User: What are the starting sequences, and how does the design sit?
The target, a bacterial YCII-related domain-containing protein: MVPEKQLFIVVRRYGPPYDAERALEAQSEWEAHRVFMNALEAEGIVRLGGPLEGAGEVLLVFRAAEAEEIEQWLANDPWTRSGILSTTRIVPWNLRIGKIA
The binder, a nanobody numbered sequentially along its chain: QVQLVESGGGVVQPGRSLRLSCAASGSTGRLILMGWYRQAPGKQRELVASIAASDGETNYADSVKGRFTISRDNSKNTMYLQMNSLKPEDTAVYYCYARYRYSLSPLTYEYDDYWGQGTQVTVSS

Model: The binder's CDR3 runs along a target strand, with Tyr109 and Tyr111 pairing backbones with the target's Ile90 and Thr88 and reaching the helix that bears Glu71. CDR2 meets the target's Arg81, and the framework covers its loop around Pro16. All structures and binding effects here come from computation, not measurement.

User: The first trial is Ile32Tyr in CDR1, where isoleucine grazes the target's Glu71. What happens?

Model: It is superior by the score and becomes the template, the best design so far. Tyrosine rests against Glu71, probably because its ring reaches farther.

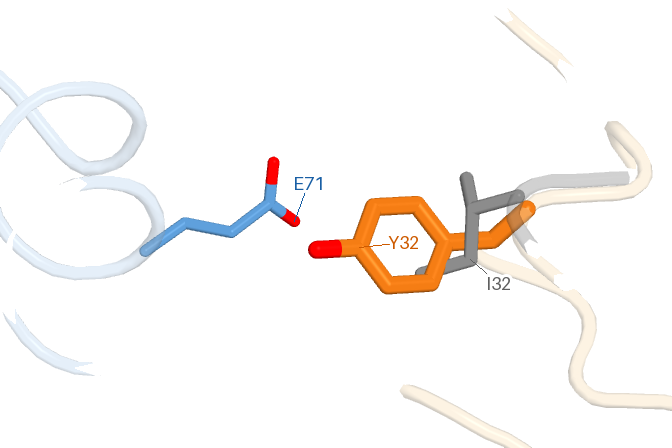
Ile32Tyr beside the target's Glu71, with the old side chain gray, the new one orange and target residues blue. These views use one predicted model apiece and draw its polar contacts as dashes; some don't hold up in repeat predictions, and the text doesn't count them.

User: And Arg99Gln in CDR3? Arginine hydrogen-bonds to the target's Ser86 and the backbone of Thr87.

Model: The score is level, so the template stays. Glutamine keeps only the Thr87 bond, suggesting that the charge and the Ser86 bond are dispensable.

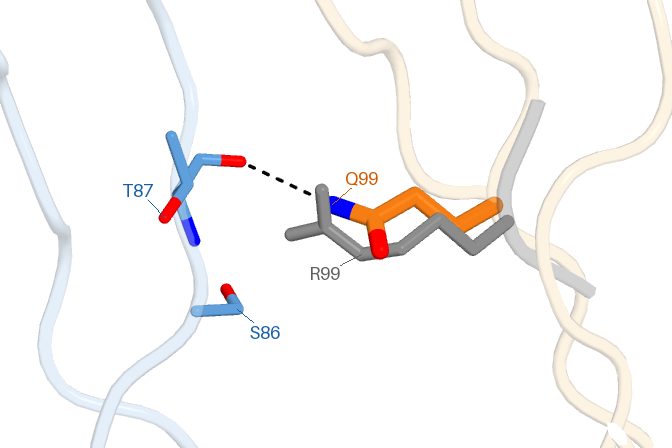
Arg99Gln with the target's Ser86 and Thr87.

User: What about Asn59Trp in CDR2, where asparagine bonds to the target's Arg81 backbone?

Model: It is predicted to diminish binding. Tryptophan only brushes Arg81, and its bulk apparently cannot replace the lost hydrogen bond.

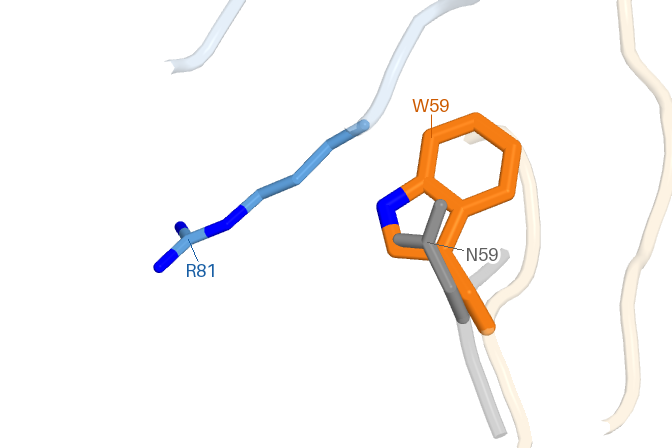
Asn59Trp near the target's Arg81.

User: Leu107Asn comes with Glu110Val. Leucine lies against the target's Phe8 and Pro92, and glutamate forms a salt bridge with its Arg89.

Model: The pair is predicted to boost binding and joins the template. Asn107 keeps leucine's contacts, adds Glu66 and Ala67, and bonds to the Ala67 backbone, which the binder's Pro106 releases. Val110 hardly reaches Arg89. The added contacts may help, but neither change is isolated.

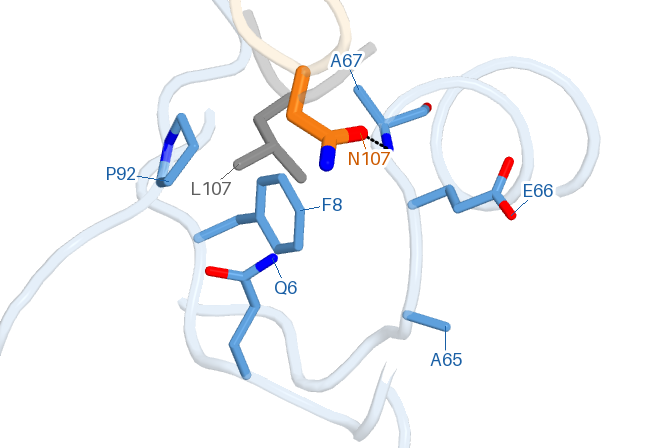
Leu107Asn among the target's Phe8, Glu66, Ala67 and Pro92.

User: How does Tyr109Asp fare? Besides pairing with the target's Ile90, tyrosine leans on that residue, Ala67, Glu68 and Glu71.

Model: It is far inferior by the score, with no reliable placement of the binder. Aspartate removes a broad ring and likely repels the target's glutamates.

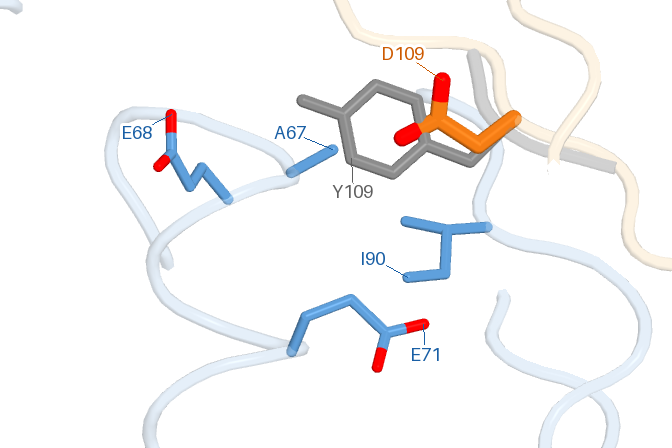
Tyr109Asp with the target's Ala67, Glu68, Glu71 and Ile90.

User: Take Arg99Lys, Tyr109Phe, Tyr111Arg and Asp113Asn together. On the target, Arg99 holds Ser86 and Thr87, Tyr109 the helix, Tyr111 Glu71 and the strand, and Asp113 Arg13.

Model: Predicted binding diminishes sharply, and no dependable complex emerges. Losing the ring at 111 may matter, though blame cannot be apportioned.

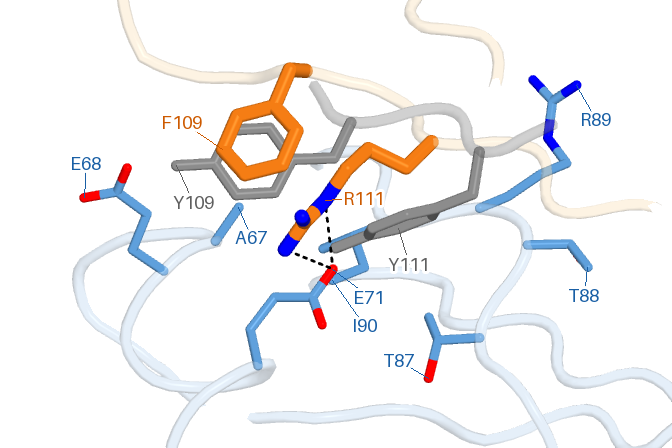
Tyr109Phe and Tyr111Arg with the target's Glu71, Thr88 and Ile90.

User: What of Tyr32Trp, Asn59Leu, Arg101Asn and Tyr111Phe? Asn59 bonds to the target's Arg81, and the others meet its Glu71, Arg101 through a salt bridge.

Model: This set is far inferior by the score, and its docking is uncertain. Stripping several polar bonds together plausibly costs too much.

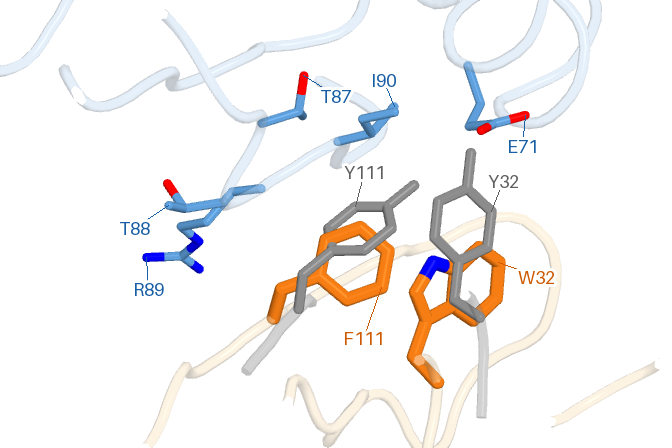
Tyr111Phe and Tyr32Trp with the target's Glu71, Thr88 and Ile90.

User: And Asn107Gln with Tyr111Gly? Asparagine bonds to the target's Ala67, while tyrosine spans its Glu71, Thr87, Thr88 and Ile90.

Model: They are predicted to diminish binding greatly, leaving no trustworthy arrangement. Glycine is the likelier cause, since it removes the ring and may loosen the paired backbone.

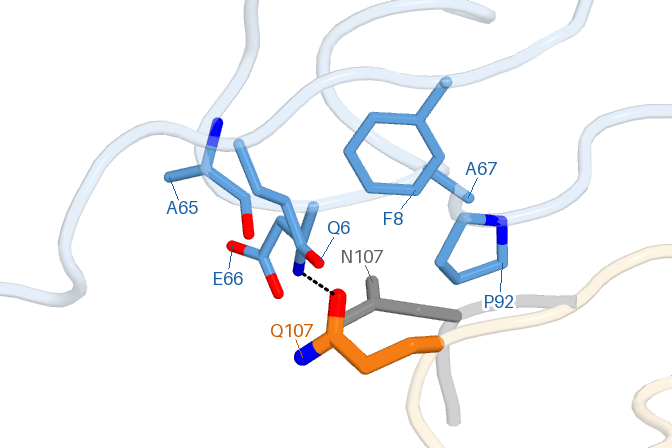
Asn107Gln near the target's Phe8, Glu66, Ala67 and Pro92.

User: Next come Tyr32His, Glu57Gln, Arg101Tyr and Asn107Arg. Tyr32 and Arg101 meet the target's Glu71, Glu57 pairs with its Arg81, and Asn107 bonds to its Ala67.

Model: The result is much inferior by the score, without a credible binding position. Removing charges that pair with the target could explain it, as could crowding at 107.

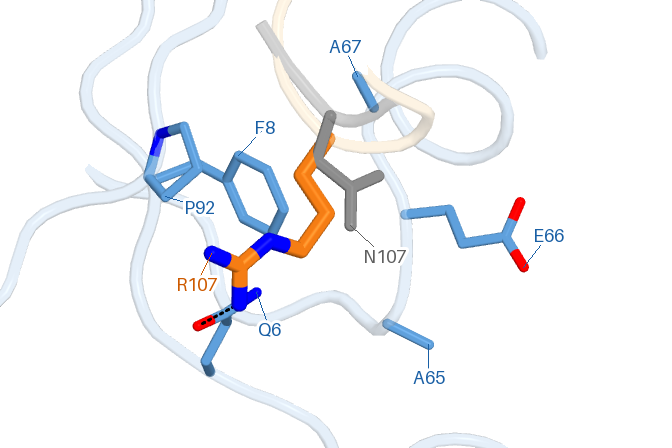
Arginine replacing Asn107 near the target's Phe8, Ala67 and Pro92.

User: How about Glu57Asp, Asn59Asp, Tyr109Trp and Tyr111Phe? The first two sites engage the target's Arg81, and the tyrosines its strand and Glu71.

Model: The combination is inferior by the score. Both new rings keep the backbone pairing, but Phe111 cannot hydrogen-bond to Glu71, and the binder's Arg101 loses its salt bridge there. Asp59 trades its backbone bond for the Arg81 salt bridge, while Asp57 disengages. Aromatic rings seem to preserve the docking, with the cost perhaps lying in these polar losses.

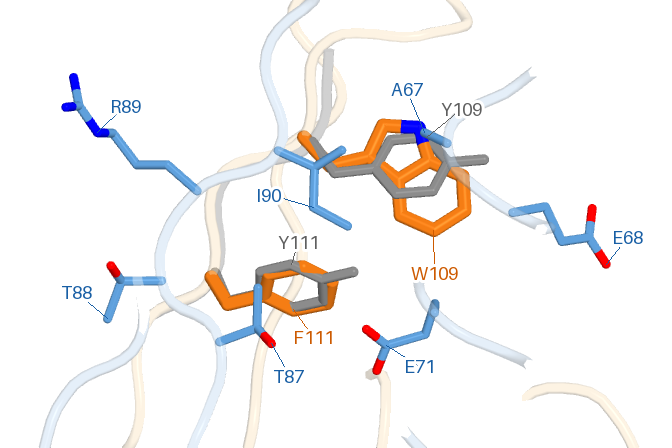
Tyr109Trp and Tyr111Phe against the target's Glu71, Thr88 and Ile90.

User: What do Tyr109Asp and Tyr111Gly do together, replacing the rings between the target's helix and strand?

Model: They are predicted to diminish binding severely, and the binder finds no convincing seat. That is consistent with the effect of Tyr109Asp alone.

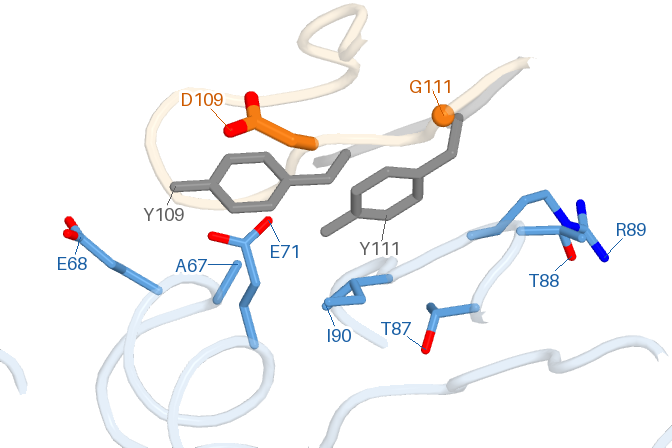
Tyr109Asp and Tyr111Gly laid onto the earlier design's pose, near the target's Glu71, Thr88 and Ile90.

User: And Asn107Gln alone? Asparagine touches the target's Phe8, Glu66, Ala67 and Pro92.

Model: Predicted binding is about unchanged, and the template stands. Glutamine loses Phe8 but keeps the Ala67 backbone bond, so either amide seems to serve. This points to Tyr111Gly as the damaging change in their earlier pairing.

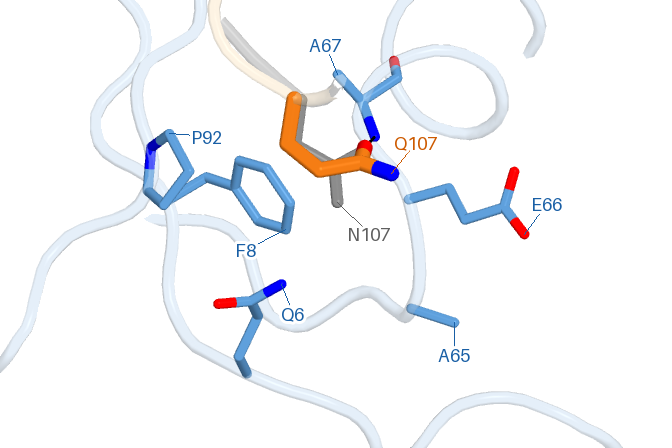
Asn107Gln with the target's Phe8, Glu66, Ala67 and Pro92.

User: What about Glu57Asp alone, shortening the binder's salt-bridge partner for the target's Arg81?

Model: It ties with the template and is not kept. Aspartate makes no lasting contact, so this bridge apparently contributes little.

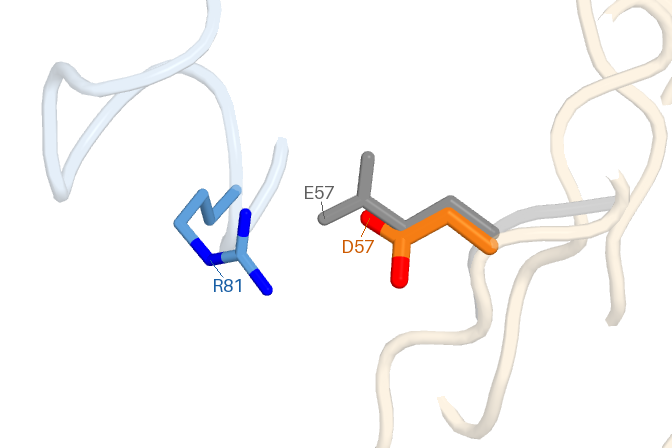
Glu57Asp near the target's Arg81.

User: Consider Arg101Leu, Tyr109Lys, Tyr111Val and Asp113Glu. Arg101 and Asp113 pair with the target's Glu71 and Arg13, and the tyrosines cover its helix and strand.

Model: By the score this is far inferior, with no well-defined complex. Losing both rings and arginine's charge probably undermines the center of the interface.

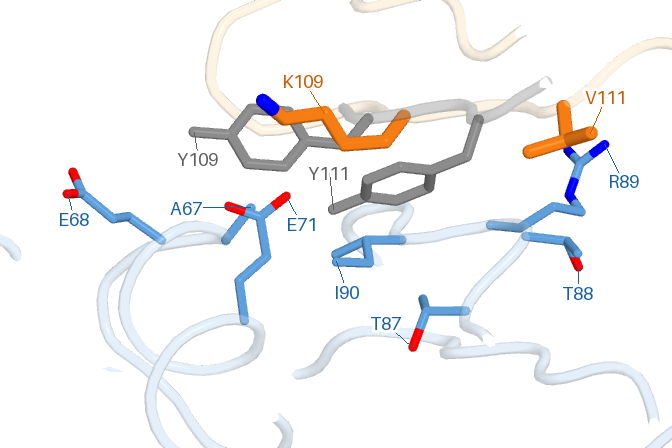
Tyr109Lys and Tyr111Val near the target's Glu71, Thr88 and Ile90.

User: What about Glu57Asp, Arg99Gln, Thr108Ser and Val110Glu? On the target, Glu57 pairs with Arg81, Arg99 bonds to Ser86 and Thr87, Thr108 rests on Val91, and Val110 skims Thr88 and Arg89.

Model: Together they are predicted to boost binding, and all enter the template. Asp57 now bridges to Arg81, Gln99 keeps the Thr87 bond, Ser108 touches only lightly, and the restored Glu110 lies against Arg89. The binder's Arg101 gains a salt bridge to Glu68, and Tyr111 settles against Glu71 and Arg89. These shifts may explain the gain, but no single change earns the credit.

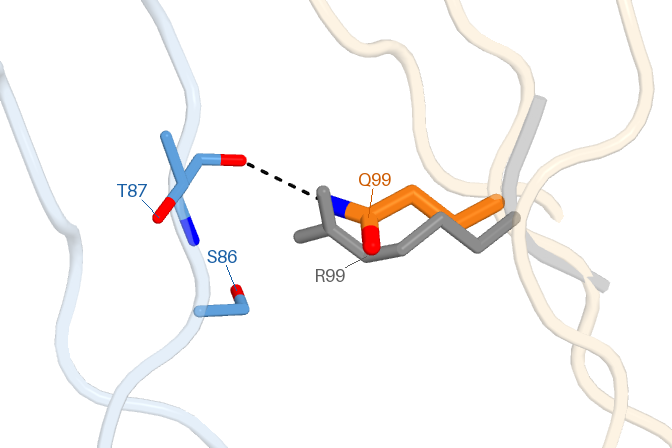
Arg99Gln beside the target's Ser86 and Thr87.

User: And Ser108Arg, where serine brushes the target's Ile90, Val91 and Pro92?

Model: The score is essentially the same, so serine stays. Arginine rests on Val91 but approaches the like-charged Arg89, and these effects may cancel.

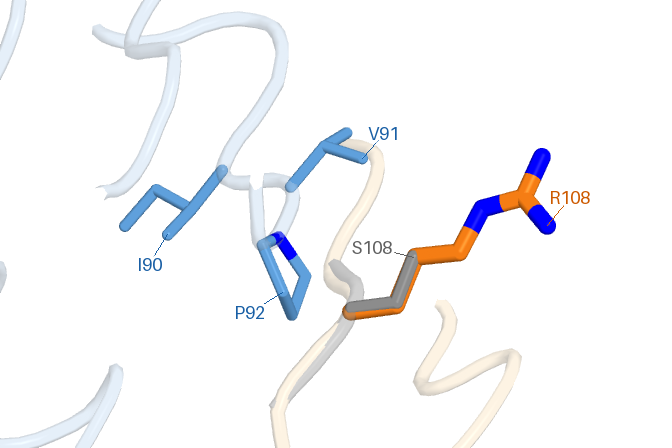
Ser108Arg near the target's Ile90, Val91 and Pro92.

User: Which design is best overall?

Model: The template carrying Ile32Tyr, Glu57Asp, Arg99Gln, Leu107Asn and Thr108Ser is far superior to the start by the score, and its interface is confidently predicted.
Its sequence: QVQLVESGGGVVQPGRSLRLSCAASGSTGRLYLMGWYRQAPGKQRELVASIAASDGDTNYADSVKGRFTISRDNSKNTMYLQMNSLKPEDTAVYYCYAQYRYSLSPNSYEYDDYWGQGTQVTVSS

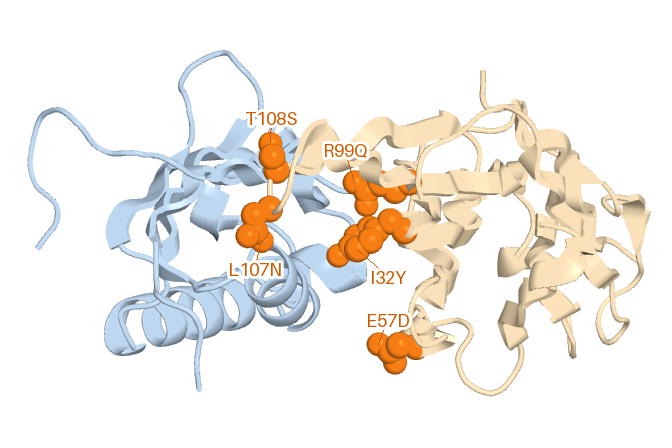
The final complex, with the target pale blue, the binder pale orange and side chains differing from the start as orange spheres.

User: What does this target want from a binder?

Model: The predictions favor tyrosines at binder positions 109 and 111, with backbones paired to the target's strand and rings against its helix. The target's acidic patch at Glu68 and Glu71 suits Tyr32, the hydroxyl of Tyr111 and a positive Arg101, although Arg101 is never changed alone. They also favor an amide at 107 for the target's Ala67 backbone and asparagine at 59 for its Arg81 backbone. Binder positions 57, 99 and 108 are more tolerant. Avoid tryptophan at 59, aspartate at 109, glycine at 111, and removing several polar bonds around the target's Glu71 at once.